The target is a bacterial ribosomal protein.

Target sequence: MRGHRDLKVYQSVYRLAMEIFNESKIFPKEERYSLTDQVRRSSRSVAANIAEGYRKRRYPNMFVSKMADADSEATETQVWLDFACDCDYLSQERRDKLVSGYEEVGRMLGSMMSTPEKFKI

Starting minibinder sequence: QMEKYKKYFRDLYEFLAQFADKASPEARKALEELGKAINNPDSTLPEKMEALKKAFRSGRLDGQYVSFSGFRKELSQ

A model of the two together, with the target as the first chain:
Amino acid sequence: MRGHRDLKVYQSVYRLAMEIFNESKIFPKEERYSLTDQVRRSSRSVAANIAEGYRKRRYPNMFVSKMADADSEATETQVWLDFACDCDYLSQERRDKLVSGYEEVGRMLGSMMSTPEKFKI
Amino acid sequence: QMEKYKKYFRDLYEFLAQFADKASPEARKALEELGKAINNPDSTLPEKMEALKKAFRSGRLDGQYVSFSGFRKELSQ
Repeated sequence: MRGHRDLKVYQSVYRLAMEIFNESKIFPKEERYSLTDQVRRSSRSVAANIAEGYRKRRYPNMFVSKMADADSEATETQVWLDFACDCDYLSQERRDKLVSGYEEVGRMLGSMMSTPEKFKI
Repeated sequence: QMEKYKKYFRDLYEFLAQFADKASPEARKALEELGKAINNPDSTLPEKMEALKKAFRSGRLDGQYVSFSGFRKELSQ
């Protein structure tokens, strides 16, 4: 079945969420219900919002709204990555690689929000 | 750790505030709410984050060129 899984941006955020899941396995257990939970939730939420927005692409305003939600979750995820790096849970090299991925996601989401008619069905 | 987070949120607030003159009423309200959340000692970290997300979302939809990558570029200078 064809769907949101064919979107380059979806594939990217799914991969980034899995990378964050794996990186966060070594975060201290005192962060289990705080930073670790928050960054896993926000990174997964990016993917969920993109999938929902794609399903709603018949309605451009709803499509843009869900892509803006995805962008907000990507922003939140980057804040948590900066915190993880500043707390020495995540190396600067790993943080920079993940952030670079989310910067590319942000460019793709911005393009989608600017031209929703390209996705209208 | 909380002191590091407070400075980070203040830097983010200041970044967004430079666009306040061009902001829609909705974006200005979101920025005001972020400022209140940052300065409220009873506000939790999730509450501050939610206010931040709303401020960035509103600025991005206003047609302002507000983006998190812009914030990061300013920090790197």

All structures and effects described here come from computational predictions assessed at the binding interface, not from measurements.

## Candidate 1

What happens when the binder takes L52Y in helix 3 and R72M in helix 4?

Result: The pair is predicted to impair binding severely, and no reliable complex emerges. In the parent sequence, L52 grazes target V79, while R72 forms a salt bridge with target D82 and rests against V99. Methionine cannot keep that bridge and tyrosine may crowd V79, but either swap could be responsible.

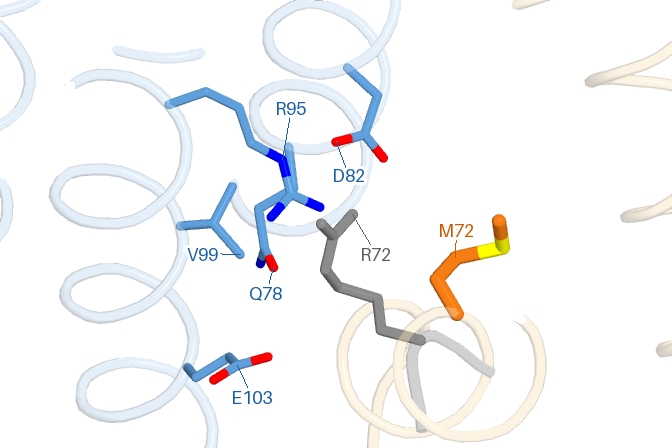
R72M near target D82, R95 and V99, with the old side chain gray, the new one orange and target residues blue. These views use one predicted model apiece and draw its polar contacts as dashes; some don't hold up in repeat predictions, and the text doesn't count them.

## Candidate 2

How do L52E and R60F, both in helix 3, fare?

Result: They are computed to be highly unfavorable, leaving the binder's placement uncertain. R60 normally pairs with target D71, hydrogen-bonds to the G106 backbone and leans on M113. Phenylalanine can supply neither polar interaction, and E52 would bring a charge beside the target's nonpolar V79.

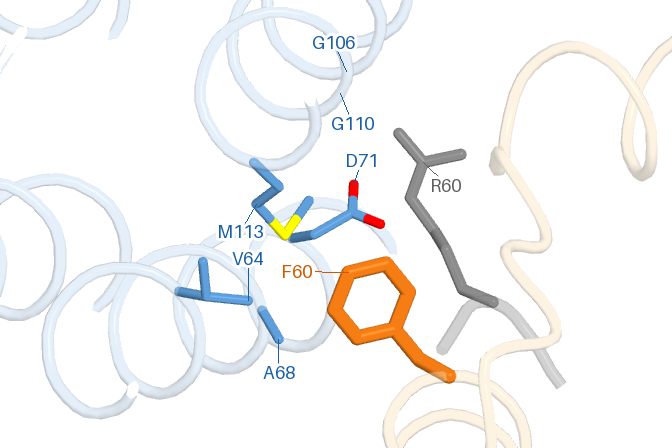
R60F with target D71, G106 and M113.

## Candidate 3

What follows from Q1F at the binder's N-terminus and F68S in helix 4?

Result: Predicted binding diminishes sharply. F1 settles against target C87, which glutamine only brushed. F68 covered target T75, Q78 and V79, whereas serine touches T75 and hydrogen-bonds to Q78. Binder F9 and L45 also lose target F83, so the smaller residue may loosen the wider fit, though its effect is not isolated.

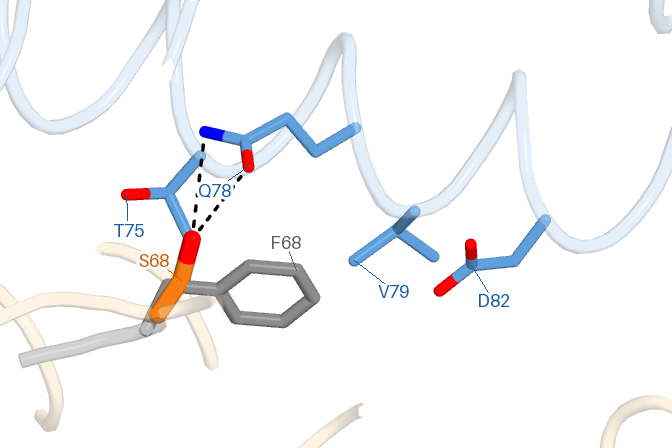
F68S with target T75, Q78 and V79.

## Candidate 4

How does the binder respond to L12E in helix 1 with L52A in helix 3?

Result: The combination is computed to be strongly unfavorable and yields no dependable docking. Both leucines only skim target V79, so direct contacts explain little. They may instead support the binder's own hydrophobic core.

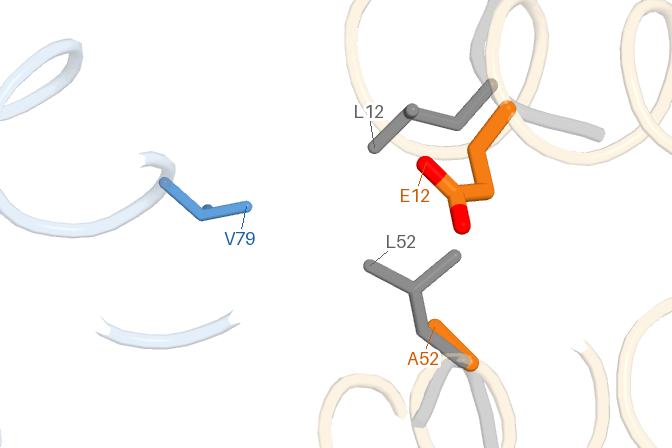
L52A and L12E with target V79.

## Candidate 5

What do F56M and L61F do to helix 3?

Result: Together they are predicted to impair binding greatly. M56 keeps the contact with target T75, but F61 loses leucine's hold on target A68. Binder R60 also gives up its hydrogen bond to target G106, and S69 leaves target E103, although R72 gains a salt bridge there. The ring at 61 may fit poorly, but the swaps cannot be separated.

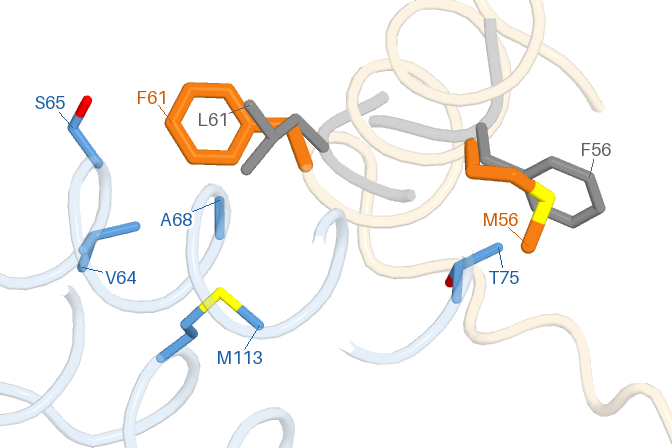
L61F and F56M with target A68 and T75.

## Candidate 6

What is the effect of L45E alone, in helix 3?

Result: This swap is predicted to diminish binding markedly. Leucine nestles against target W80 and F83, while glutamate makes no lasting contact. That aromatic patch probably needs a hydrophobic partner, since it offers little to offset the cost of stripping water from a charge.

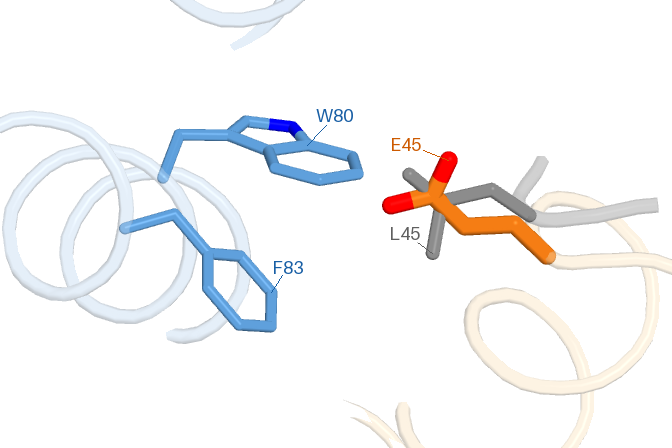
L45E with target W80 and F83.

## Candidate 7

How does F9G in helix 1 work with R60Q in helix 3?

Result: The candidate is computed to be very unfavorable, with no trustworthy binding arrangement. Glycine removes the ring that meets target F83 and tends to destabilize helices. Glutamine can hydrogen-bond but lacks the charge that R60 offers target D71.

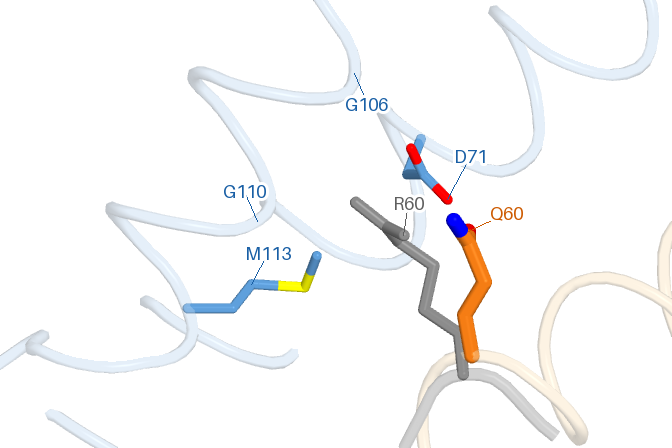
R60Q, laid onto the parent's pose, with target D71, G106 and M113.

## Candidate 8

What comes of Y8V in helix 1 and L61Y in helix 3?

Result: A steep loss of binding is predicted, and the complex is not reliably modelled. Y8 lies across target V79, D82 and F83 and hydrogen-bonds to D82. Valine has neither its reach nor its hydroxyl, and Y61 may be too bulky beside target A68.

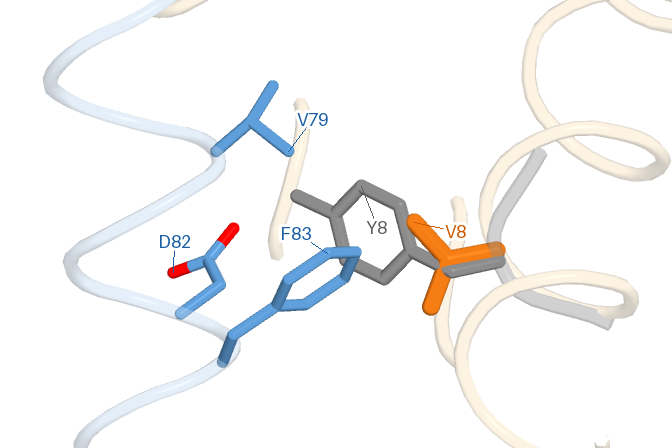
Y8V, laid onto the parent's pose, with target V79, D82 and F83.

## Candidate 9

What does Y8N do by itself in helix 1?

Result: It is predicted to impair binding. Asparagine only brushes target F83 and D86, giving up tyrosine's broad contact and its hydrogen bond to D82. Polarity alone seems insufficient here, as the ring both covers surface and positions the hydroxyl.

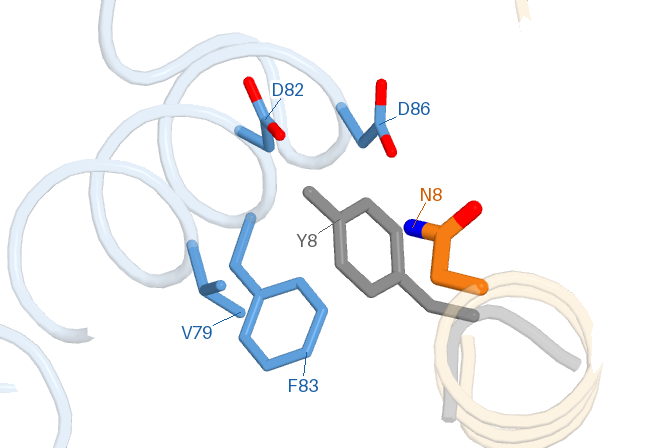
Y8N with target V79, D82, F83 and D86.

## Candidate 10

How do R57L and R60Y play out in helix 3?

Result: They are computed to be deeply unfavorable, and the binder finds no convincing position. R57 hydrogen-bonds to target S65, lies against A68 and pairs with D69, while R60 pairs with target D71. Removing both positive charges probably leaves this acidic stretch without suitable partners.

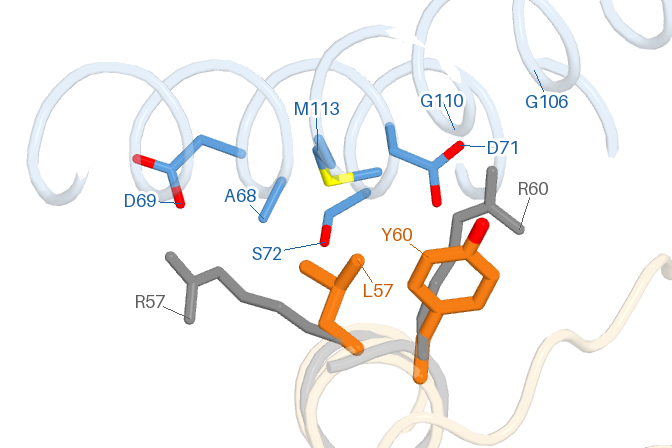
R60Y and R57L, laid onto the parent's pose, with target A68, D69 and D71.

## Candidate 11

What does F68M bring to helix 4?

Result: The swap is predicted to improve binding. Methionine keeps target T75 and Q78, releases V79 and adds a backbone hydrogen bond to E103. Binder S69 also gains a backbone hydrogen bond to E103, and R72 gains a hydrogen bond to Q78. A flexible side chain that retains nonpolar bulk may let this helix seat better. F68M joins the parent sequence.

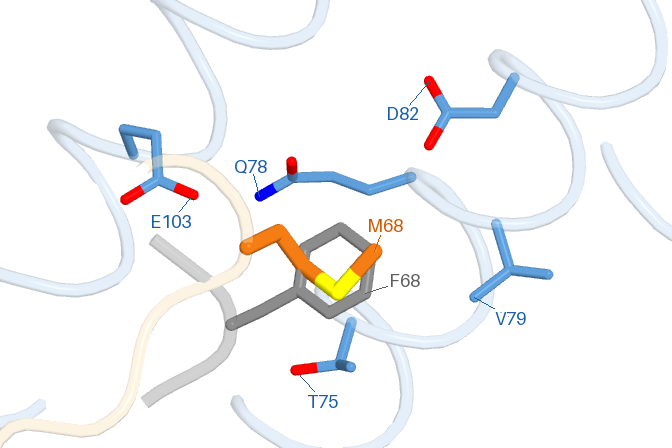
F68M with target T75, Q78, V79 and E103.

## Candidate 12

How does helix 3 respond to F56W and R57K?

Result: This pair is predicted to boost binding. Tryptophan retains contact with target T75 and adds hydrogen bonds to D71 and T75, plausibly helped by its ring NH. Lysine preserves the links to target S65, A68 and D69, except the bond to the S65 backbone. Binder K53 gains a backbone hydrogen bond with target S72. Neither swap can take sole credit, and both enter the parent sequence.

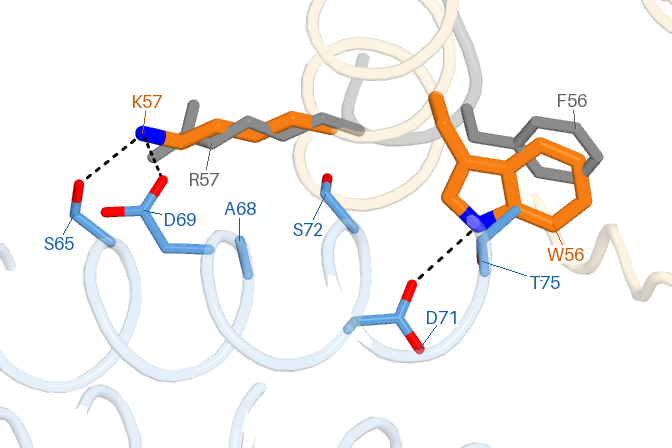
R57K and F56W with target S65, D69, D71 and T75.

## Candidate 13

What happens with Y5F in helix 1 and R60E in helix 3?

Result: Binding is predicted to diminish drastically. F5 meets target F83 just as tyrosine did. E60, however, faces target D71 with a like charge, losing the salt bridge and the bond to G106. Binder L61 and M68 also lose their links to target A68 and E103, respectively. Repulsion is the likelier cause, although it is not tested alone.

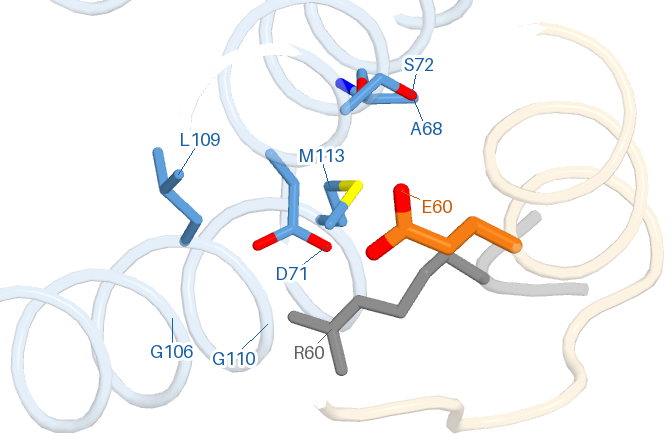
R60E with target D71, G106 and M113.

## Candidate 14

How does L12E fare on its own in helix 1?

Result: It is computed to be highly unfavorable. Leucine's light touch on target V79 disappears and the binder shifts. Binder Y8 loses target D82, and a new salt bridge from binder K73 to target E103 does not compensate. Such a large effect from a marginal contact suggests that L12 supports the binder's fold.

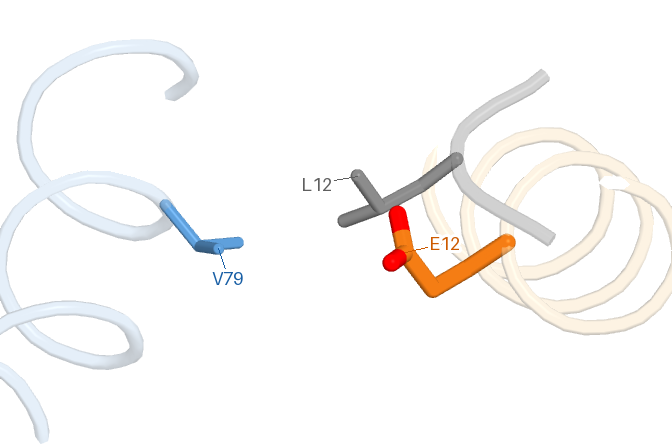
L12E with target V79.

## Candidate 15

What difference does R72K make in helix 4?

Result: The swap is predicted to impair binding. Lysine keeps the salt bridge to target D82 and remains near the like-charged R95, but loses the hydrogen bond to Q78 and the contact with V99. Arginine's broad, branched tip apparently provides more than charge.

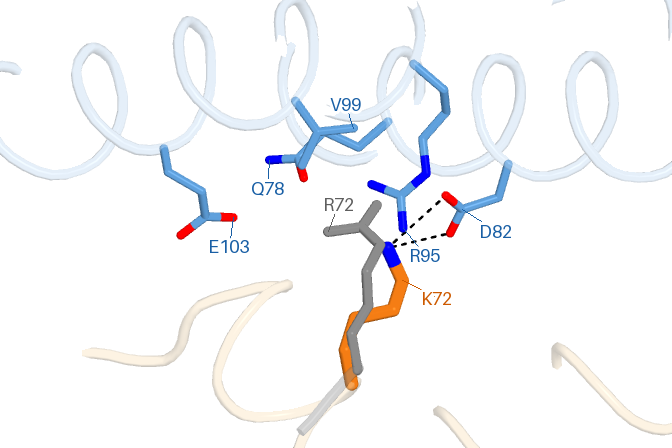
R72K with target Q78, D82, R95 and V99.

## Candidate 16

What follows from F9L in helix 1 and M49D in helix 3?

Result: These swaps are computed to be severely unfavorable, with no credible bound structure. M49 spans target E76, V79 and W80, so aspartate would put a negative charge beside both an acid and a nonpolar patch. Leucine may also cover target F83 less well than F9 does.

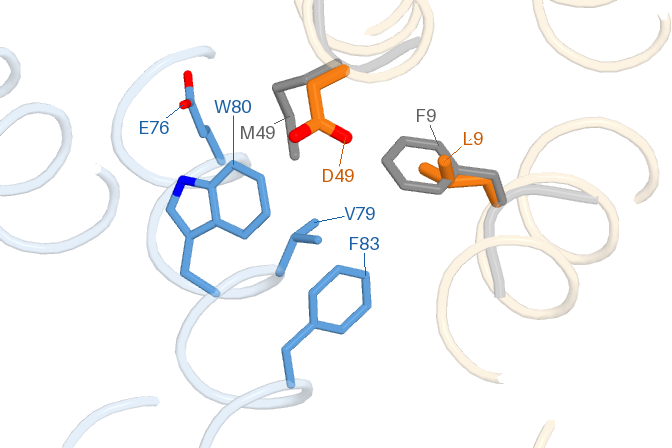
M49D and F9L, laid onto the parent's pose, with target E76, V79, W80 and F83.

## Candidate 17

How do Y8K in helix 1 and L45N in helix 3 perform?

Result: A large drop in binding is predicted, and the docking becomes unreliable. Lysine could in principle pair with target D82, but the two swaps remove much of the nonpolar cover over V79, W80 and F83. This agrees with the earlier single swaps at both positions.

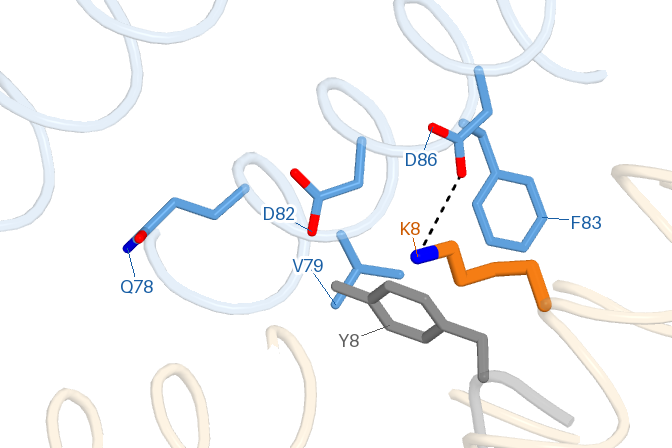
Y8K with target V79, D82 and F83.

## Candidate 18

What do K48M in helix 3 and Y65R in the following loop contribute?

Result: They are predicted to improve binding, though the contacts do not explain why. Position 48 has no steady target contact before or after, and R65 loses tyrosine's faint touch on target R107. An effect on the binder's own structure is possible. Both swaps are carried into the parent sequence.

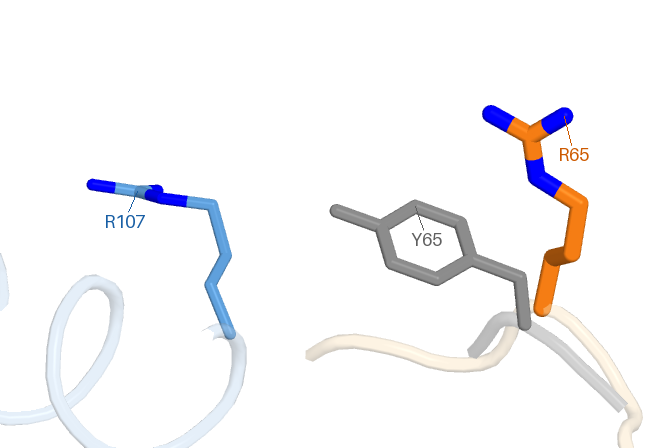
Y65R with target R107.

## Candidate 19

What comes of W56T in helix 3 with R72S in helix 4?

Result: The pair is predicted to diminish binding substantially. T56 hydrogen-bonds to target S72 but abandons D71 and T75. The binder's new S72 hydrogen-bonds to target D82, giving up the salt bridge and the contacts with Q78 and V99. Binder R65 and S67 gain links to target E103 as S69 loses one. The short side chains probably cover too little surface.

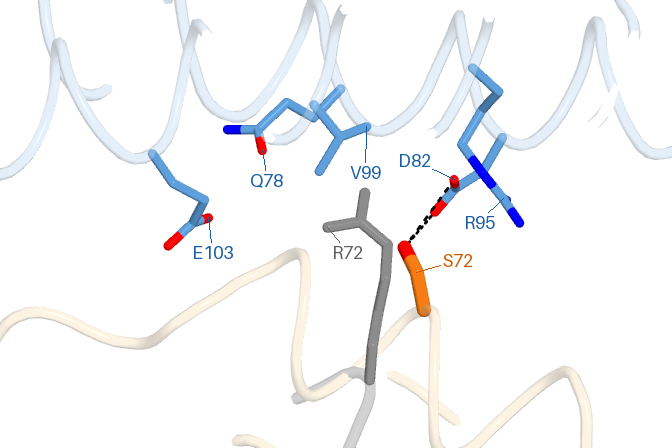
R72S with target Q78, D82, R95 and V99.

## What this target wants

The best design is candidate 18, which carries K48M, F56W, R57K, Y65R and F68M. It is predicted to bind far better than the starting sequence, with a confidently modelled interface.

Final sequence: QMEKYKKYFRDLYEFLAQFADKASPEARKALEELGKAINNPDSTLPEMMEALKKAWKSGRLDGQRVSMSGFRKELSQ

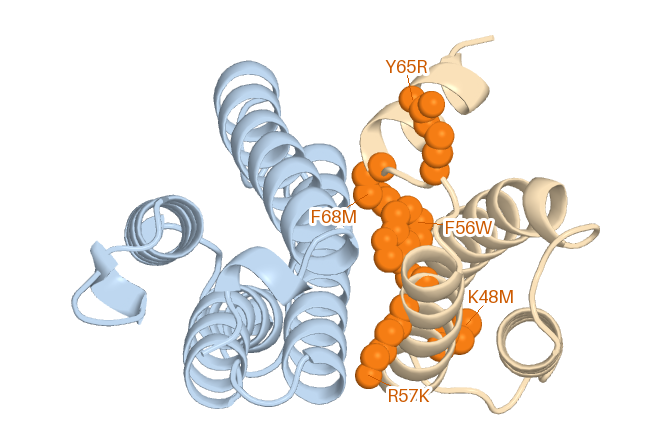
The final complex, with the target pale blue, the binder pale orange and side chains that differ from the start shown as orange spheres.

The predictions favor hydrophobic cover over target V79, W80 and F83, supplied by binder Y5, Y8, F9, L45 and M49, with Y8 also hydrogen-bonding to D82. Along the target's acidic stretch, they favor positive side chains: binder K57 for D69, R60 for D71, and K53 for E73 and E76. Binder W56 offers both bulk and hydrogen bonding at target D71 and T75, while L61 fits against A68.

In helix 4, methionine is favored over phenylalanine at 68, where it and S69 engage target E103. Arginine is favored over lysine at 72, reaching target Q78, D82 and V99.

The predictions argue against negative charge at binder positions 12 and 45 and against a small polar residue at 8. With less certainty, because the swaps came in pairs, they also discourage replacing L52 or R60, putting acid at 49 or an aromatic ring at 61, and placing short side chains at 56, 68 or 72.